Side-chain preferences of a minibinder against Serratia acyl carrier protein

An exposed phenylalanine, ringed by binder side chains, was the most distinctive residue of the site examined on acyl carrier protein from Serratia. It lay in a largely helical surface that mixed hydrophobic and acidic residues. All structures and outcomes described here were computed rather than measured, and real binding may differ.

Target sequence: MERSAFYEMLYDIIGNVRADSLSVLQTLKSESELHALDIHSLGLDSVEMFEMIGYIEEQCAIKIPDAQIFAFKTVGEIKRAVEVTNRLIV

Starting minibinder, 65 residues: MLLKKIAKLRELLVGRGFSPEVIEVFDRAANEFKRKFAGDSASEEQIPQVLWWLLGKIFEAFNAQ

Predicted starting complex, target first:
Amino acid sequence: MERSAFYEMLYDIIGNVRADSLSVLQTLKSESELHALDIHSLGLDSVEMFEMIGYIEEQCAIKIPDAQIFAFKTVGEIKRAVEVTNRLIV
Amino acid sequence: MLLKKIAKLRELLVGRGFSPEVIEVFDRAANEFKRKFAGDSASEEQIPQVLWWLLGKIFEAFNAQ
């Protein structure tokens, strides 16, 4: 599968936050599978979840509204939040 | 362990700028759990559940504002 910049960023972040979860990312065969991936299947607790979000914010130079963080269910929702936040910059 | 994880979650919430009122809700919920588990260690399976439950309390407090 062609590895997106988003996939590569997540791989590095998960390696820092909870390396045991990298096997989940390694089994993905498409970007569609990545976007459908249930965040809970990563096996993160809420500390690790917030650490992951913080790293994404730092690497993308964005601030994800806290209300959206509470609502995330899939990896694709995180990617859309990153894309929407960037579009709101005027 | 659970106590270290609770302290870390609190640190992350403070760092994100959650209001003192929201942090107080977290502290109250966390203290209730600490008293209930004072004599027992939480299992590895229970730790994520407690941490997600605590985050749920924060979400409720955040939405009440």

In the starting model, this phenylalanine, target F70, met binder F18, L55, F59 and F62. The binder's first helix ran past target V47 and F50, with K5 and R16 forming salt bridges at either end, while L51 and W52 of its third helix rested near target D45 and S46. Each variant was made by swapping binder residues in the current lead, the best design up to that point, and was compared with it.

(1) With F59→E, the binder was predicted to hold the target more firmly. This third-helix position touched target F70 both as phenylalanine and as glutamate, so the contacts did not explain the gain, although they suggested that an aromatic ring was dispensable here. The variant became the current lead.

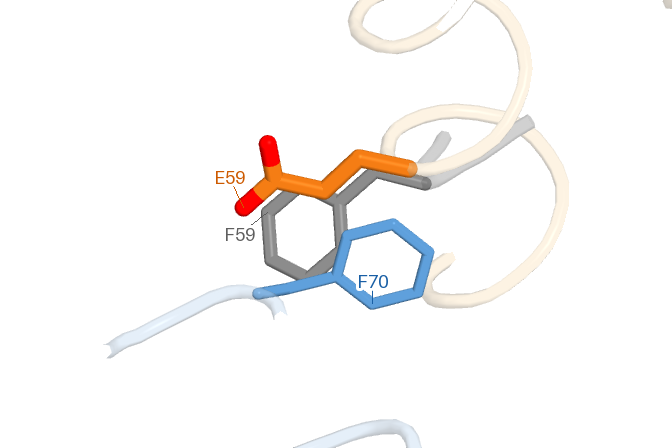
The F59→E swap beside target F70, with the old side chain in gray, the new one in orange and the target in blue. In every panel, a dashed line is a polar contact in that particular model; some don't hold up in repeat predictions, and the text doesn't count them.

(2) Binding was next modelled for K8→Y/E59→L, and the result was a large loss. In the first helix, Y8 kept the lysine's contact with target V47 and added a hydrogen bond to target E51, while L59 remained against target F70. Binder L9 and L13 also gained contacts. Nothing in these changes accounted for the loss, and neither swap could be blamed alone. Both were discarded.

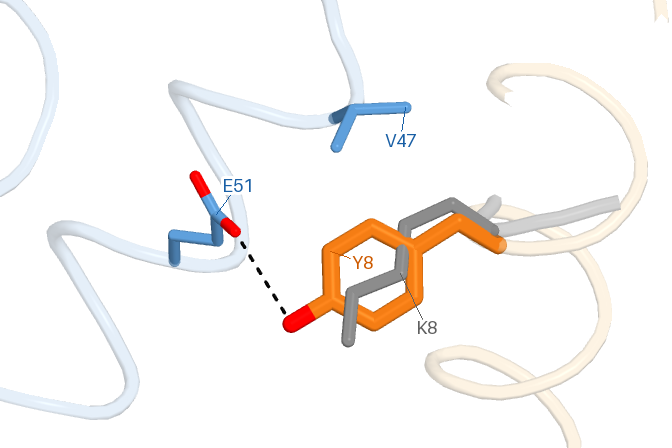
The K8→Y swap with target V47 and E51.

(3) When introduced into the current lead, S43→T had essentially no effect on predicted binding. Neither serine nor threonine at this loop position made a lasting contact with the target, which probably explained why an extra methyl group mattered so little. The current lead was unchanged.

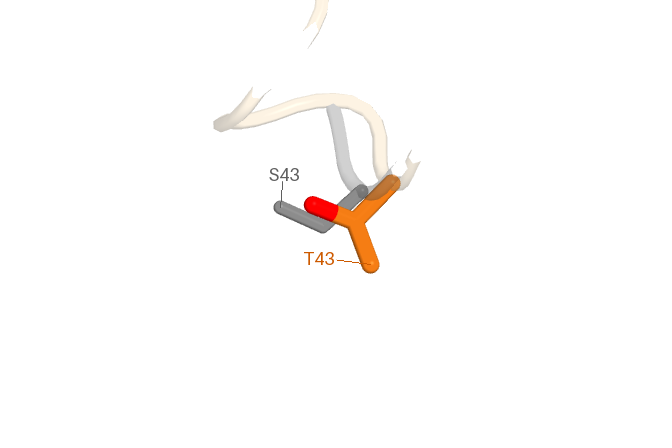
The S43→T swap, with no target residue near enough to be drawn.

(4) With L55→F, the modelled hold on the target became firmer. Like the leucine before it, this third-helix phenylalanine lay against target S46, F50 and F70. Around it, binder L9 and L13 now reached target F50, and binder I58 reached target F70. The larger ring plausibly filled the space by the two target phenylalanines better and consolidated the surrounding hydrophobic cluster. The swap was carried forward.

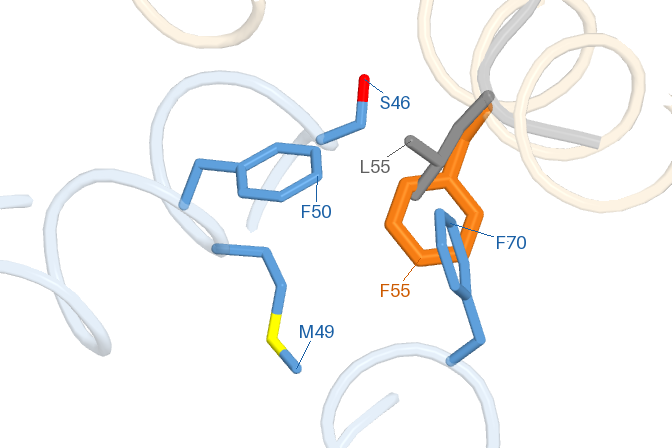
The L55→F swap among target S46, M49, F50 and F70.

(5) For F18→L/L51→E, the computed result was binding far weaker than that of the current lead. In the loop after the first helix, L18 still touched target D66 and F70. E51 formed hydrogen bonds with target S46, but gave up the leucine's contact with target V47 and placed a negative charge beside target D45. Binder K5 also lost its salt bridge to target E48. Repulsion was a likely contributor, although the effects of the two swaps could not be separated. Neither was kept.

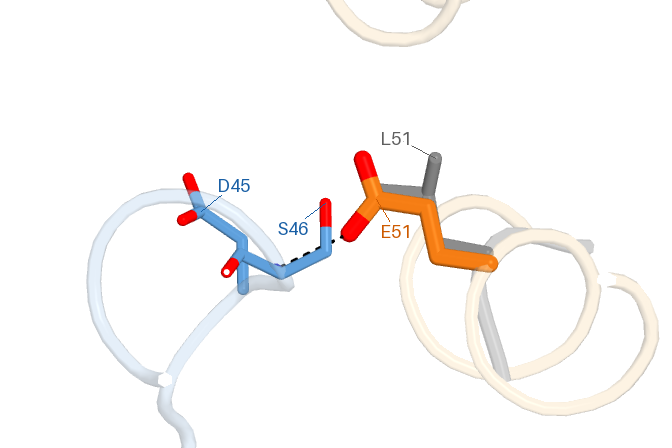
The L51→E swap near target D45 and S46, with the old binder superimposed on the new pose.

(6) Introduced together, K8→R/S43→T improved predicted binding. R8 stayed against target V47 and added a salt bridge to target E51, while T43 again had no stable partner. Binder L12 also came to touch target E51, and binder P48 met target D45. Because S43→T alone had been neutral in variant 3, the arginine was the probable cause, its long side chain and broad charged group being well suited to reaching a carboxylate. Both swaps entered the current lead.

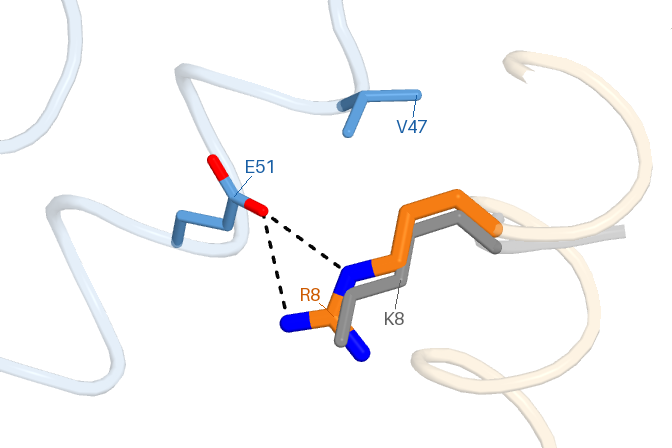
The K8→R swap with target V47 and E51.

(7) With F18→H/P48→K, the binder was expected to hold the target about as firmly as before. H18 preserved the contacts with target D66 and F70 and added a hydrogen bond to the aspartate. In the third helix, K48 stayed against target D45 and hydrogen-bonded to the backbone of target G43, but approached the positive charge of target R18, which also paired with binder E44. Gains and costs may have cancelled, and the pair was not adopted.

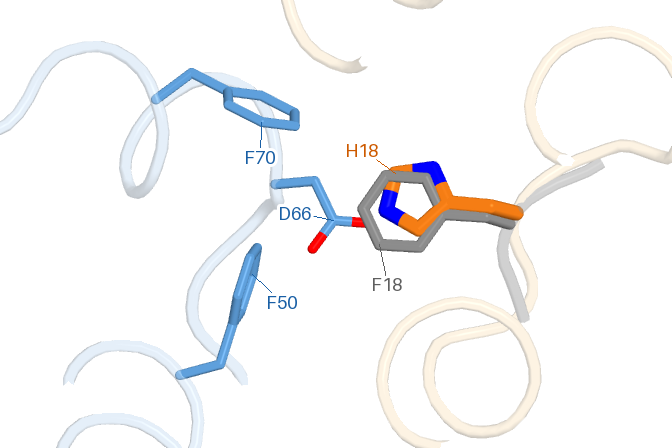
The F18→H swap beside target F50, D66 and F70.

(8) Binding was examined for R16→K/F18→R, and the prediction was a large loss. Binder R16 had formed salt bridges with target E57 and D66 and a hydrogen bond to the backbone of target I64, whereas K16 retained only the contact with target F50. The binder's new R18 took over those polar partners but lacked the phenylalanine's contact with target F70. Farther away, binder K5 and R8 parted from target V47. An arginine supplied from the loop therefore seemed a poor substitute for the original arrangement, and the variant was set aside.

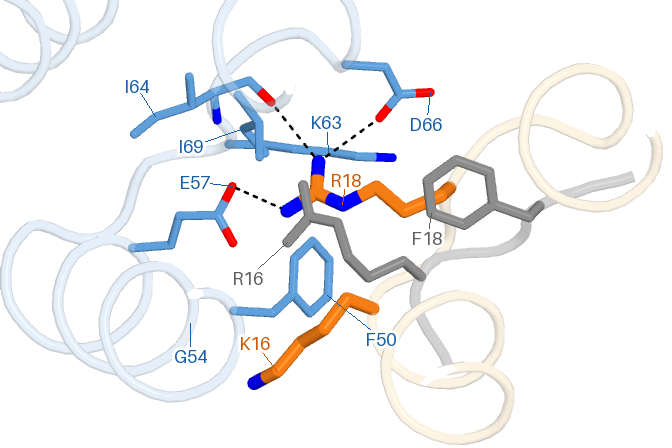
The R16→K/F18→R swaps among target F50, E57, K63, I64, D66 and their neighbours.

(9) When introduced into the current lead, F55→L impaired modelled binding. Leucine still reached target S46, F50 and F70, but binder L9, L12 and I58 lost their respective contacts with target F50, E51 and F70. This reversal of variant 4 supported the inference that the ring helped its neighbours settle against the target. F55 was retained.

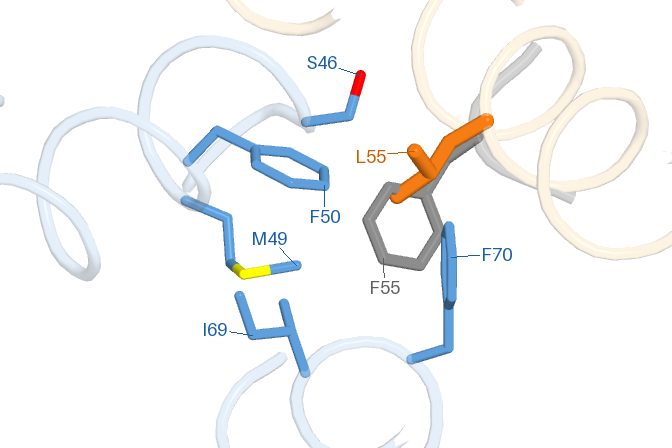
The F55→L swap with target S46, M49, F50, I69 and F70.

(10) With F18→N/F62→V, the predicted hold on the target was much weaker. N18 hydrogen-bonded to target D66 but no longer touched target F70. In the third helix, V62 kept target A67 and F70 within reach but lost target D66. Replacing two rings with smaller side chains probably left this end of the site poorly covered, though the share of each swap was unknown. Both phenylalanines stayed in the current lead.

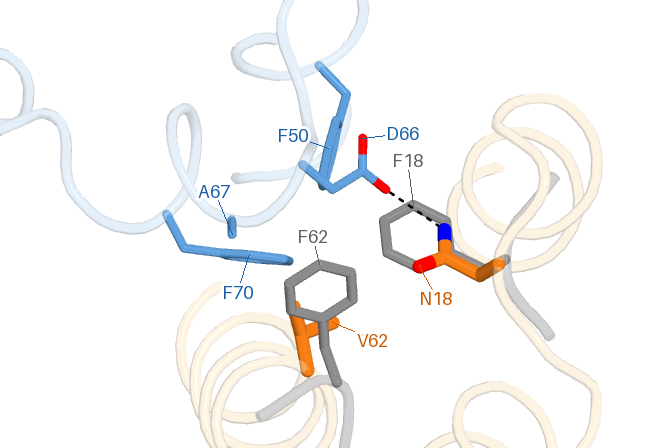
The F18→N/F62→V swaps near target F50, D66, A67 and F70.

(11) For L51→I, the result was a loss in computed binding relative to the current lead. Isoleucine kept the backbone hydrogen bond to target S46 and the contact with target D45, but leaned on S46 in place of target V47. Binder P48 also parted from target D45. Since the two side chains are equal in size, branching closer to the backbone presumably fitted less well. Leucine was kept.

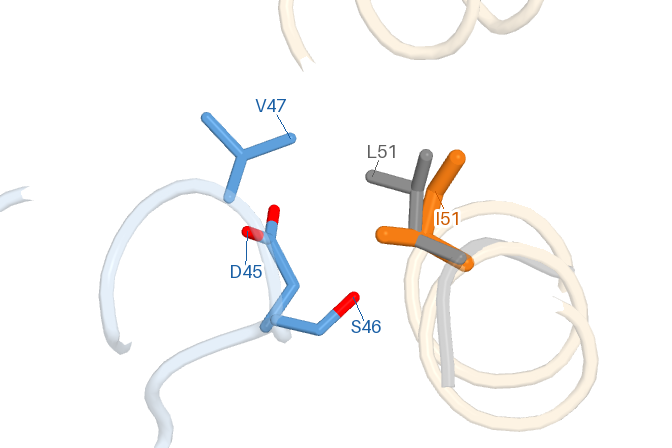
The L51→I swap against target D45, S46 and V47.

(12) Once placed in the binder, R16→E severely impaired predicted binding. The glutamate formed a salt bridge with target K63, whose charge had matched that of the arginine. However, it faced target E57 and D66 with a like charge and lost the hydrogen bond to the backbone of target I64. The acidic pair appeared to matter more than the neighbouring lysine, and the swap was rejected.

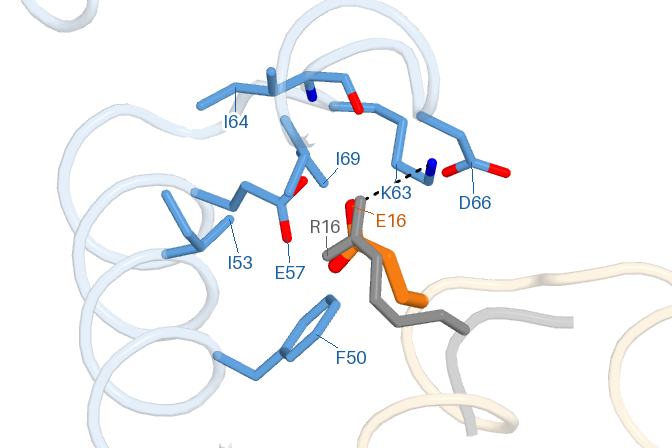
The R16→E swap among target F50, I53, E57, K63, I64, D66 and I69.

(13) With L12→M/F62→W, the binder was predicted to hold the target less firmly. In the first helix, M12 stayed by target E51 but touched target F50 in place of V47. W62 met the same target residues as the phenylalanine, namely D66, A67 and F70, and binder F55 gained a contact with target M49. The contacts offered no clear cause for the decline, and neither swap was carried forward.

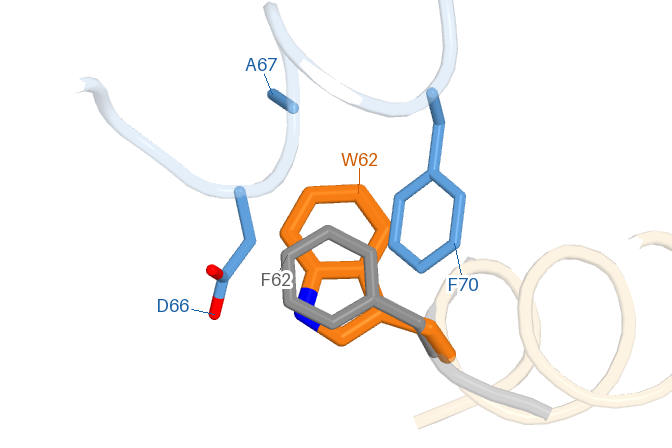
The F62→W swap beside target D66, A67 and F70.

(14) Binding was modelled for F33→Q/I58→V, and the result was a gain over the current lead. Position 33, in the second helix, had no persistent target contact before or after, and V58 in the third helix touched target F70 as isoleucine had. The improvement could not be traced to a contact or to either swap alone. Both were adopted.

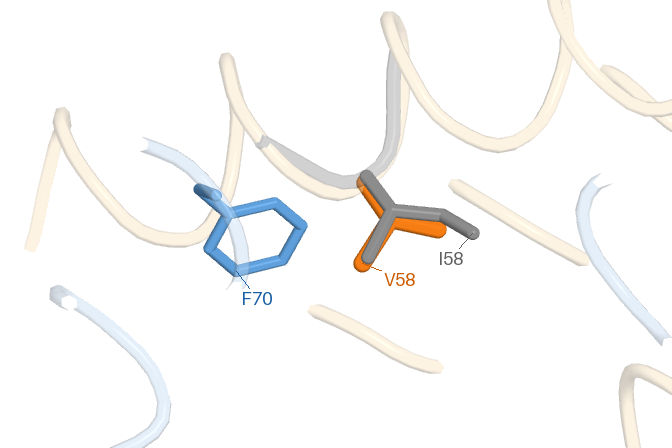
The I58→V swap next to target F70.

(15) When introduced into this binder, L9→R greatly weakened computed binding. The arginine still lay against target V47 and F50, but binder L12, a turn along the first helix, lost its contacts with target V47, F50 and E51. A long, charged side chain was probably hard to accommodate on this hydrophobic patch and may have displaced its neighbour. The current lead kept L9.

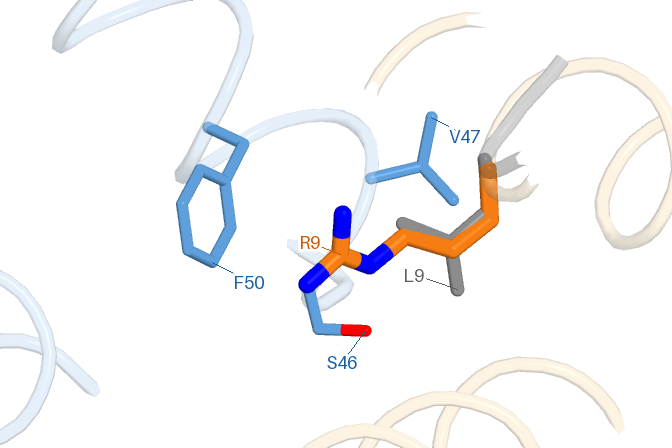
The L9→R swap with target S46, V47 and F50.

(16) With L51→K, the modelled hold on the target was far weaker. Lysine gained a salt bridge to target D45 but lost the contact with target V47. Meanwhile, binder K5 lost its own salt bridges to target D45 and E48, along with its contact with V47. The new charge may have competed with K5 while sacrificing a useful hydrophobic fit. The swap was dropped.

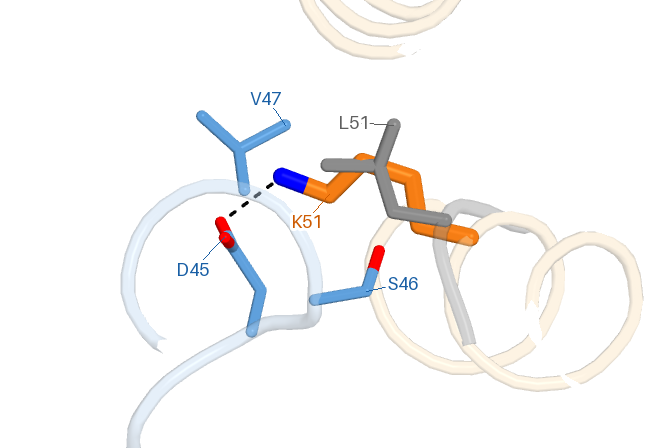
The L51→K swap against target D45, S46 and V47.

The best design overall was variant 14, which carried K8→R/F33→Q/S43→T/L55→F/I58→V/F59→E relative to the start. It was predicted to bind far better than the starting design, and its interface was modelled with confidence.

Final sequence: MLLKKIARLRELLVGRGFSPEVIEVFDRAANEQKRKFAGDSATEEQIPQVLWWLFGKVEEAFNAQ

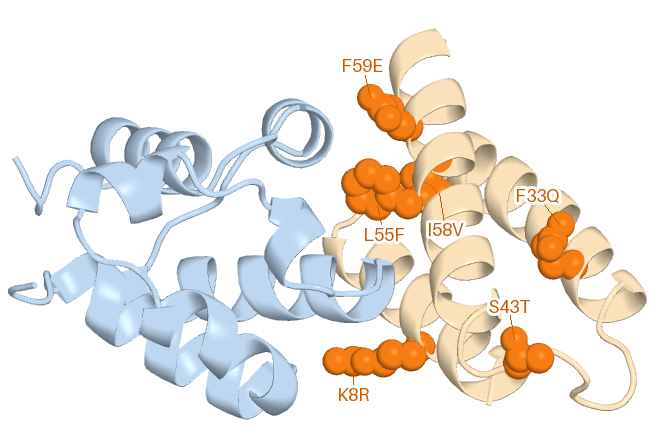
The final complex, with the target in pale blue, the binder in pale orange and the side chains that differ from the start as orange spheres.

Taken together, the predictions favoured a hydrophobic centre over target V47, F50 and F70, supplied by binder L9, L12, L13, F55 and V58, with phenylalanine preferred to leucine at position 55. Rings at binder positions 18 and 62 appeared to suit the surface around target D66 and F70, although this evidence came only from paired swaps, and glutamate served better than phenylalanine at position 59. Binder position 51 favoured leucine, since the acidic, basic and differently branched replacements all lost contact with target V47. Binder W52 lay across target H40, L44, D45, S46 and M49, but was never varied.

Around this centre, the predictions favoured positive charges in particular places: binder K5 facing target D45 and E48, R8 facing target E51, and R16 facing target E57 and D66. They argued against acidic side chains at binder positions 16 and 51, arginine at position 9, and shrinking the rings at positions 18 and 62 together. They also cautioned against gaining a salt bridge at the expense of existing hydrophobic contacts and charge pairs.